Reshaping a minibinder against ribose-5-phosphate isomerase

A phenylalanine, followed directly by a glutamine, marked the helical center of the binding site on the target, ribose-5-phosphate isomerase from Eurotiomycetidae fungi. The binder was a helical protein of 77 residues. All structures and effects on binding were computed, and none was tested by experiment.

Target sequence: MASVSVIETAKRAAGKAAVENHYPKDAKFVGIGSGSTIVYVVEAIKESGVDTSATKYVPTGFQSKQLILSAGLTAVDFDSLPEGTVLDVAFDGADEVDDDLNLIKGGGACLFQEKIVALQAKEFICVADSRKLQSRLLSNWKYIPIEVAPIAAARVLTALREIGSIQPALRLNTDPKQGPLKTDQAFYIIDAPFPTLLTQSDVAAGKGGSGKDGIWEVEALSRAIKQIPGVLDVGIFSGLTGPQARALGGVGGQKPIAAYFGMPDGSVSVRKAAA

Starting binder sequence: MIKKYFGKYSPEAQELVREIEEAIREYEEAKKNADSPEGKKRLKEAKKYLMRLLNIYFGGEDGDLFAFERFYKEVFL

Predicted complex (target, then binder):
């Protein structure tokens, strides 16, 4: 088991590499995700020596915003962006990453803001430590976070069981007297366990993934959950990269173009999206 | 006085929680003495260091970003 200092050092290395390779000179708008790994992305931006005075940083929640501000950077909330604004790049972490660069996010309950920020960025870069590096989603991480309207929570729980989730549950606050966790959108989070998710390569190899017997391919599950009435969004980041989305006339994508993993030995492993 | 925000946490986080407790004490002491240029610099650095630790803890696997928000409002505002 890696020590806490080894894990934090690995996160720092990954953040530095991601910024060195993907932070554009003369950036105008940069998305900054949530969680502990993103601390090291902001640190790397500051240590790089780039001029940040004309750059606006777009947070994904309260913690992200305070991180930006405490670093002396200019924060602009997503809903304050001028119409048509496109972010040059967005950096964020993940709870797990598969071979196809699909992500699980939402362990920190910020998944909706994280998704809309990534979708507005030309490029989305994932930064993580080696524990998040997997061949398939739901290998080490145990559930899909789902953001739901409170009035619909019971019906969504039922629908999730019907599509193969085993004991999906409403997420509670760490302080039990506060009741269910409420997101910035005043919604709830349901944590929905599923069997390990198949990749597109698995589907091409004939391994299934249509939901039969609760066995899902990543994108198929994401669509199945997203269409349940009352779901705001799903903690699955899949589909198109930013460049792929732009090739089809869009702006950004949910799948990162690269994921940077800090390894226990101090190296950084990089997983890149297929062209 | 801050334990209500940490909840239960893993043994692996114990050192970080101890560091945060020490950083809170330094921040509060620095507030008491913030009249001089040296005191203002001490306060700024204490807050910066504490904020870094809070982001690491509350953004990690043991943390709750909404507990971070409640903590922030109580301590800094």
């Amino acid at each position: 088991m890696a020590s806490v200092s080894v894990i934090e050092t690995a996160k720092r290395a990954a953040g530095k590499a991601a910024v060195e390779n993907h932070y554009p000179k003369d950036a105008k708008f940069v998305g900054i995700g949530s969680g502990s790994t993103i601390v090291y992305v902001v640190e790397a931006i500051k240590e790089s020596g780039v001029d940040t005075s004309a750059t606006k940083y777009v947070p994904t929640g309260f913690q992200s915003k305070q991180l930006i501000l405490s670093a002396g950077l200019t924060a602009v909330d997503f809903d304050s962006l001028p119409e048509g604004t496109v972010l040059d790049v967005a950096f964020d972490g993940a709870d797990e990453v598969d071979d196809d660069l699909n992500l699980i996010k939402g362990g920190g309950a910020c998944l909706f803001q994280e998704k809309i920020v990534a979708l507005q960025a030309k490029e989305f870069i994932c930064v993580a430590d080696s524990r998040k590096l997997q061949s398939r989603l739901l290998s080490n991480w145990k559930y899909i976070p789902i953001e739901v309207a409170p009035i619909a929570a019971a019906r969504v729980l039922t629908a999730l069981r019907e599509i193969g989730s085993i004991q999906p549950a409403l997420r509670l606050n760490t302080d039990p007297k506060q009741g269910p966790l409420k997101t910035d959108q005043a919604f709830y989070i349901i944590d929905a366990p599923f069997p390990t998710l198949l990749t597109q390569s698995d589907v091409a190899a004939g391994k299934g993934g249509s939901g039969k017997d609760g066995i899902w391919e990543v994108e198929a599950l994401s669509r199945a959950i997203k269409q349940i009435p009352g779901v705001l969004d799903v903690g699955i980041f899949s589909g198109l990269t930013g460049p792929q989305a732009r090739a089809l006339g869009g702006v950004g994508g949910q799948k990162p173009i690269a994921a940077y993993f800090g390894m226990p030995d101090g190296s950084v492993s990089v997983r890149k999206a297929a062209a | 006085m801050i334990k209500k925000y940490f909840g239960k946490y893993s043994p692996e986080a114990q050192e970080l929680v101890r560091e945060i407790e020490e950083a809170i004490r330094e921040y509060e002491e620095a507030k008491k003495n913030a009249d001089s240029p040296e005191g203002k610099k001490r306060l700024k650095e204490a807050k910066k260091y504490l904020m870094r630790l809070l982001n690491i803890y509350f953004g990690g696997e043991d943390g709750d970003l909404f507990a971070f928000e409640r903590f922030y409002k109580e301590v800094f505002l």

That phenylalanine was F62. In the starting model, the binder's third and fourth helices met it and nearby Q63, Q66 and L67, while the binder loop between them reached the target's R131 and T174. Each variant was built on, and compared with, the best design so far, called the working design.

The first variant, E61Q/D64S, altered that binder loop, where E61 formed a salt bridge with target R131 and D64 packed against and hydrogen-bonded to target T174. In a word, predicted binding was worse, and the variant was dropped. It had no reliable bound structure. Losing the acidic groups may have loosened the loop's hold, though the two changes could not be judged separately.

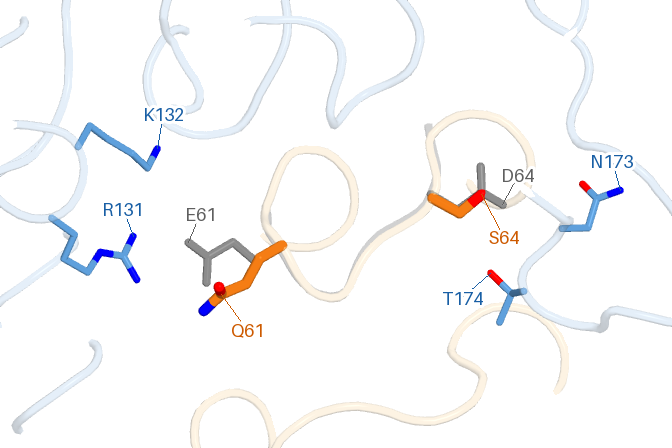
E61Q/D64S near target R131 and T174, with old side chains in gray, new ones in orange and target residues in blue. Throughout, dashed lines are the polar contacts of just the one model drawn; only those that persist from model to model count as bonds in the text.

F66N replaced a phenylalanine on the binder's fourth helix that rested against target A109, L181 and T183. With it installed, the design was predicted to be a superior binder and became the working design. The asparagine lay against target N173 and hydrogen-bonded to the backbone of target K182. Exposed loop backbone offers polar partners that a phenyl ring cannot satisfy, which probably favored the amide.

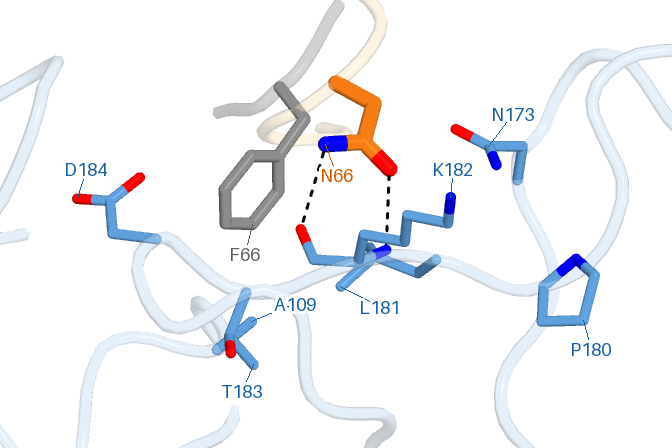
F66N beside target A109, N173 and the stretch from P180 to D184.

D64H/Y72R came next. Binder D64 touched target N173 and hydrogen-bonded to both the side chain and backbone of T174, while binder Y72 packed on target F62 and Q66 and hydrogen-bonded to the latter. Predicted binding deteriorated sharply, and the pair was discarded. No dependable placement emerged. Disrupting the aspartate's bonds or putting a charge beside F62 could each have contributed.

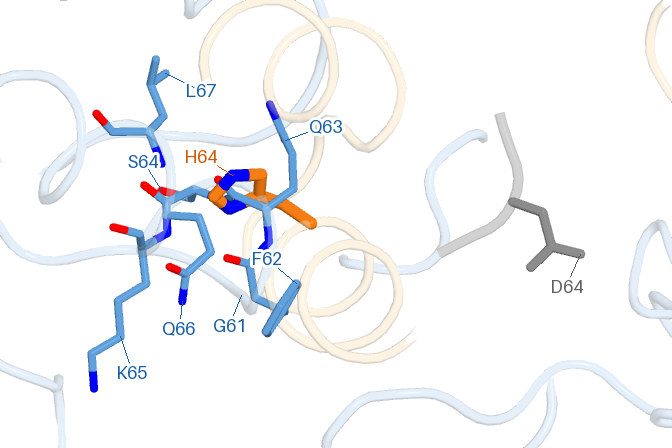
D64H, with the variant laid onto the earlier design's pose and target residues G61 to L67 drawn.

E12L/E69I exchanged two binder glutamates for hydrophobic residues. E12, on the second helix, touched target V4, and E69, on the fourth, lay against target F62 and close to the like charge of D184. Owing to these changes, the modeled complex weakened greatly, so neither was kept. Its arrangement was too uncertain to read, and the old contacts did not explain the loss, since both changes looked chemically reasonable.

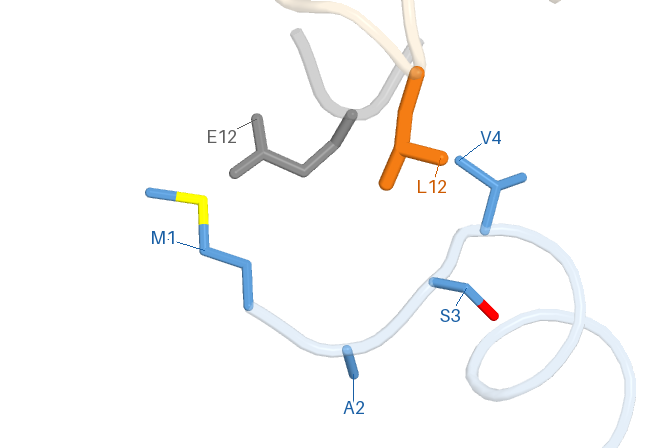
E12L near target residues M1 to V4, with the variant laid onto the earlier design's pose.

N55L changed an asparagine on the binder's third helix that hydrogen-bonded to target Q63 and touched L67. It greatly strengthened predicted binding and joined F66N in the working design. The leucine packed against both target residues. Elsewhere, binder F68 gained contact with target Q66, and binder R70 a hydrogen bond to target N173. Leucine likely fitted the nonpolar surface of L67 and the stem of Q63 well enough to outweigh the lost bond, and it also favors helices more than asparagine does.

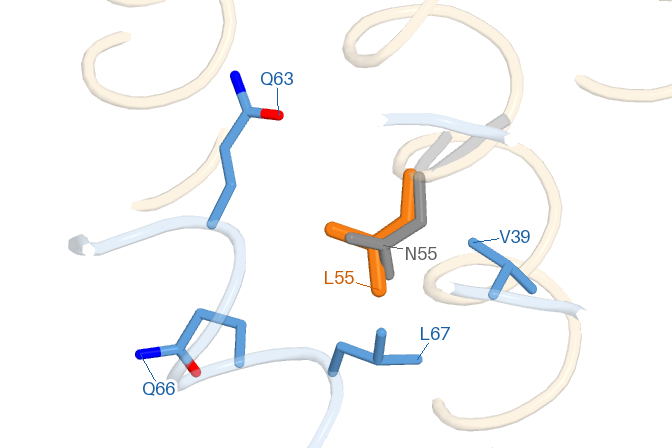
N55L among target V39, Q63, Q66 and L67.

Q14E added a negative charge on the binder's second helix, at a position with no lasting target contact. The model said the interface was about as strong as before, and the change was not kept. The glutamate found no partner either, which probably explained the indifference. Binder M51 lost its contact with target Q66 at no evident cost.

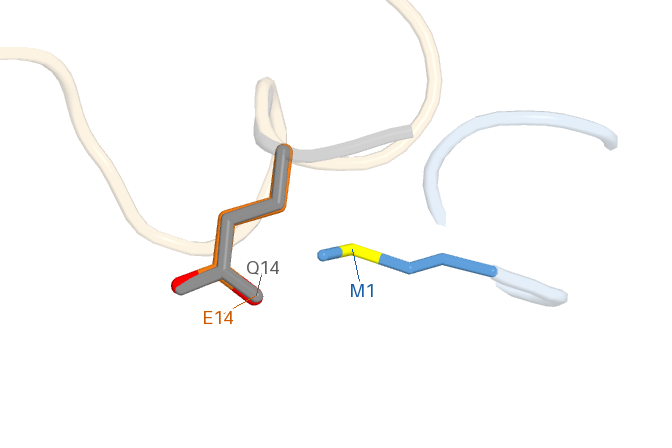
Q14E, shown with target M1.

L65A shortened a leucine on the binder's fourth helix that leaned on target Q63. The predicted effect was best summed up as neutral, and the working design stayed as it was. Alanine only grazed target Q63 and G108, and M51 again lost touch with target Q66. The leucine's bulk apparently contributed little.

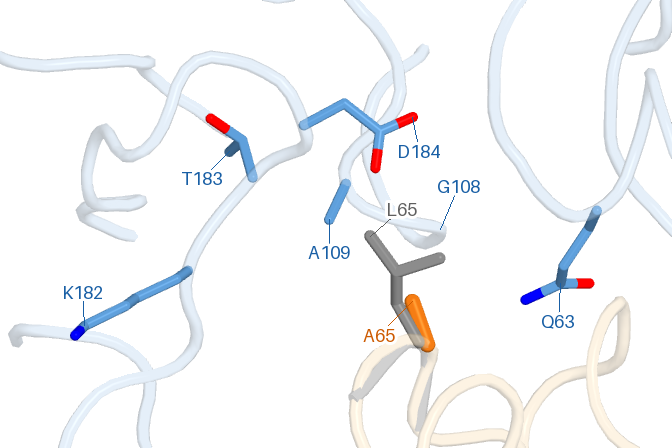
L65A near target Q63, G108, A109 and D184.

R52A/A67L altered both of the binder's main interface helices. R52 formed a salt bridge with target E43 while sitting near the like-charged R12, and A67 just brushed target N173. Carrying both changes, the design was expected to be an inferior binder and was set aside. A52 had no stable contact, and the binder's new L67 scarcely reached target T174. Binder L55 gained contacts with target Q63 and Q66, but M51, F68 and R70 each lost one. The missing salt bridge was a plausible cause, though it was not tested alone.

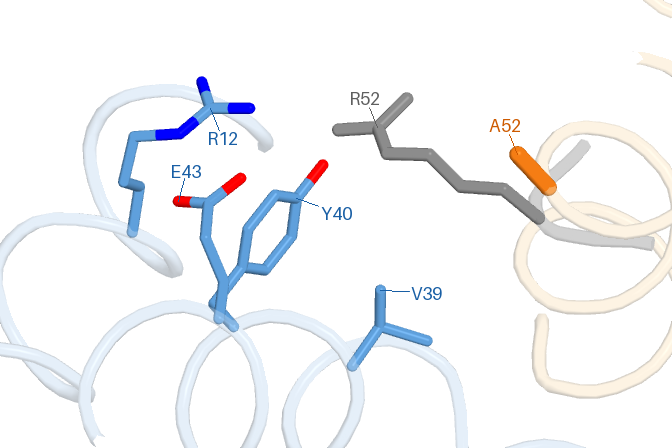
R52A facing target R12, V39, Y40 and E43.

L65Q put a polar side chain in place of the binder leucine beside target Q63. Computed binding remained comparable, so leucine stayed. The glutamine hydrogen-bonded to target D184, while M51 lost its contact with target Q66. The new bond may only have repaid the cost of stripping water from the two polar groups.

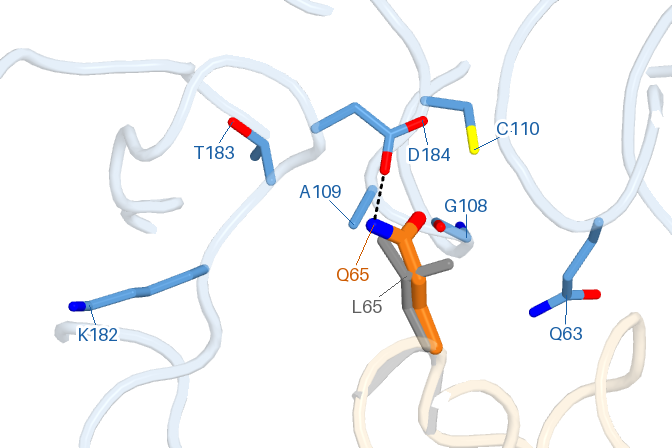
L65Q with target Q63, G108, T183 and D184.

L55F/F58W enlarged two residues on the binder's third helix, where L55 packed on target Q63 and L67, and F58 made only glancing contact with Q63. As a result, the modeled complex weakened severely, and the pair was rejected. F55 spread over target V39, Q63, Q66, L67 and S70, while W58 remained peripheral. Binder E12, M51 and I56 lost their contacts with target V4, Q66 and V39, respectively. The added bulk of either ring may have pushed the helix out of place, so that touching more of the target at one spot cost contact elsewhere.

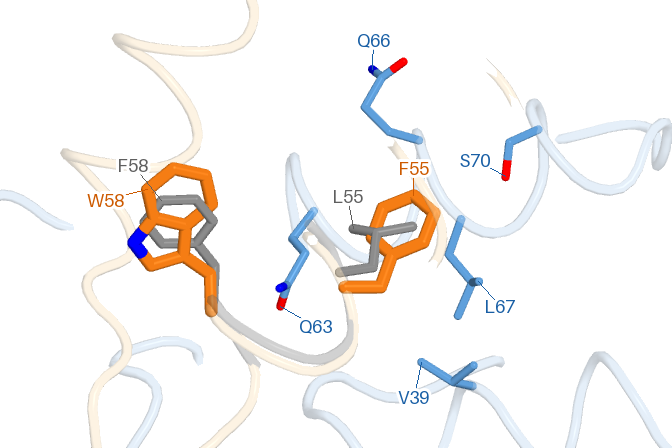
L55F/F58W beside target V39, Q63, Q66, L67 and S70.

N66Q lengthened the binder asparagine that packed on target N173 and L181 and hydrogen-bonded to N173 and the K182 backbone. This weakened predicted binding, and asparagine was retained. The glutamine kept both bonds and packed on target L181 and K182, so the contacts alone did not account for the result. A longer, more flexible side chain may have paid more to hold the same amide in place.

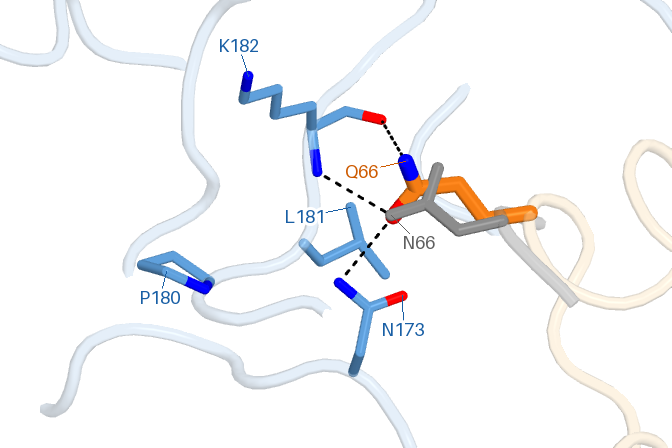
N66Q against target N173, P180, L181 and K182.

Y72M removed the binder tyrosine that lay on target F62 and Q66 and hydrogen-bonded to Q66. According to the model, the interface held about equally well, and the change was not carried forward. Methionine still covered F62. Target Q66 lost contact with this position and with binder M51 and F68, but gained binder L55. Nonpolar cover for F62 seemed to matter more than the tyrosine's hydrogen bond.

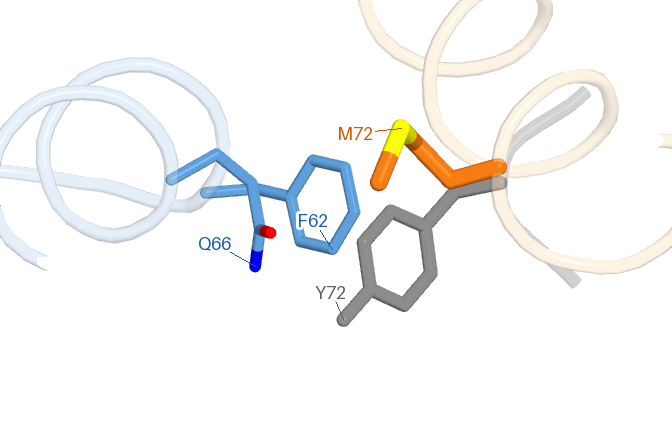
Y72M next to target F62 and Q66.

F6L/L65K changed binder F6, on the first helix and without a consistent target contact, together with L65, beside target Q63. The predicted verdict was better, and both changes entered the working design. K65 packed along target T183 and formed a salt bridge with D184, while L6 only skimmed target T174. Charge pairing would offer something that alanine and glutamine had not, making lysine the likelier contributor, but a role for F6L could not be excluded.

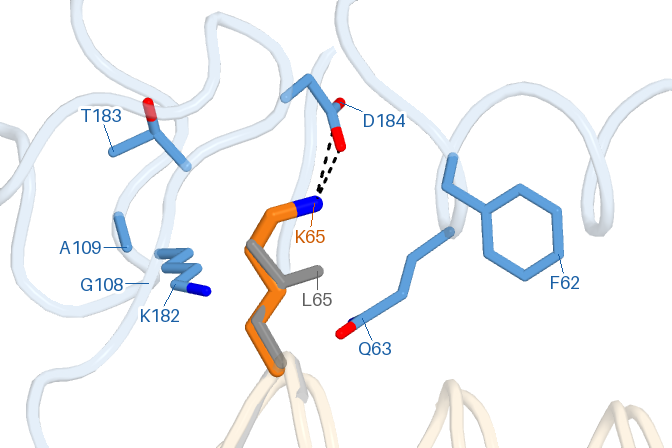
L65K near target Q63, T183 and D184.

M51L/K65L replaced the third-helix methionine, which now rested on target S70, and the binder lysine that lay along target T183 and paired with D184. With these in place, the design was predicted to be a poorer binder and was not adopted. L51 hardly reached target Q66 and S70, and L65 packed on target Q63 and T183 with no salt bridge. This fitted a useful role for the lysine, although losing methionine's reach could also have mattered.

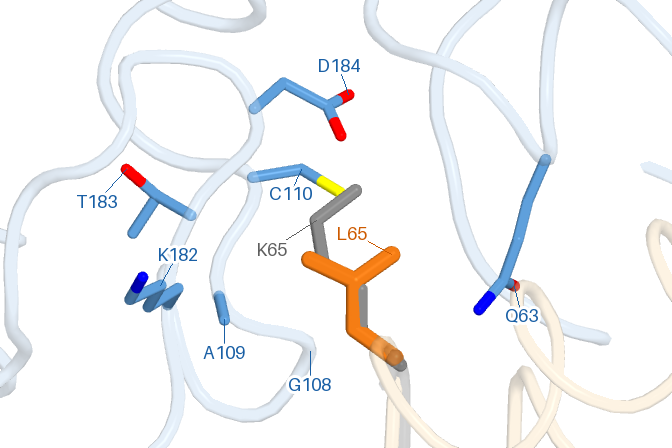
K65L with target Q63, T183 and D184.

K48H changed a lysine on the binder's third helix that lightly touched target S70. Predicted binding deteriorated, and lysine was kept. Histidine hydrogen-bonded to both the side chain and backbone of S70, so the new contacts did not explain the decline. Bonds at an exposed edge compete with water, and histidine may have supported the helix less well.

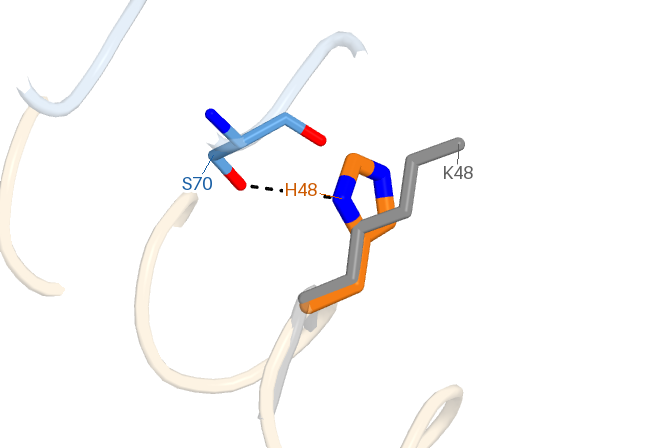
K48H beside target S70.

The best design overall was F6L/N55L/L65K/F66N. It had a confidently modeled interface and was predicted to bind far better than the start.

Final binder sequence: MIKKYLGKYSPEAQELVREIEEAIREYEEAKKNADSPEGKKRLKEAKKYLMRLLLIYFGGEDGDKNAFERFYKEVFL

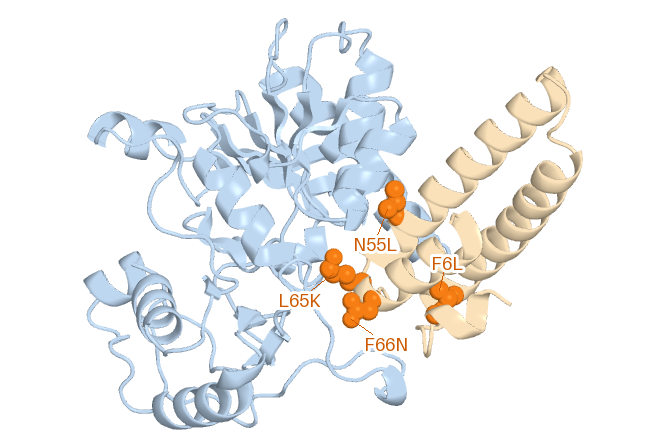
The final complex, with the target in pale blue, the binder in pale orange and the side chains that differ from the start as orange spheres.

Against this target, the predictions most clearly favored a medium-sized aliphatic residue at binder position 55, packed on target Q63 and L67, and a short amide at position 66, bonded to target N173 and the K182 backbone. A positive side chain at position 65, facing target D184, was also favored, though only tested alongside other changes. Target F62 was covered by binder F68, E69 and Y72, with methionine an acceptable substitute for the tyrosine.

On the evidence of paired changes, the predictions also favored keeping binder R52 against target E43, E61 against R131 and D64 against T174, along with E12, M51 and E69. They argued against enlarging positions 55 and 58 together, placing phenylalanine or glutamine at 66, or trading K48 for histidine. Side chains that matched the local size and polarity fared best in the models, and an extra contact alone was no assurance of tighter predicted binding.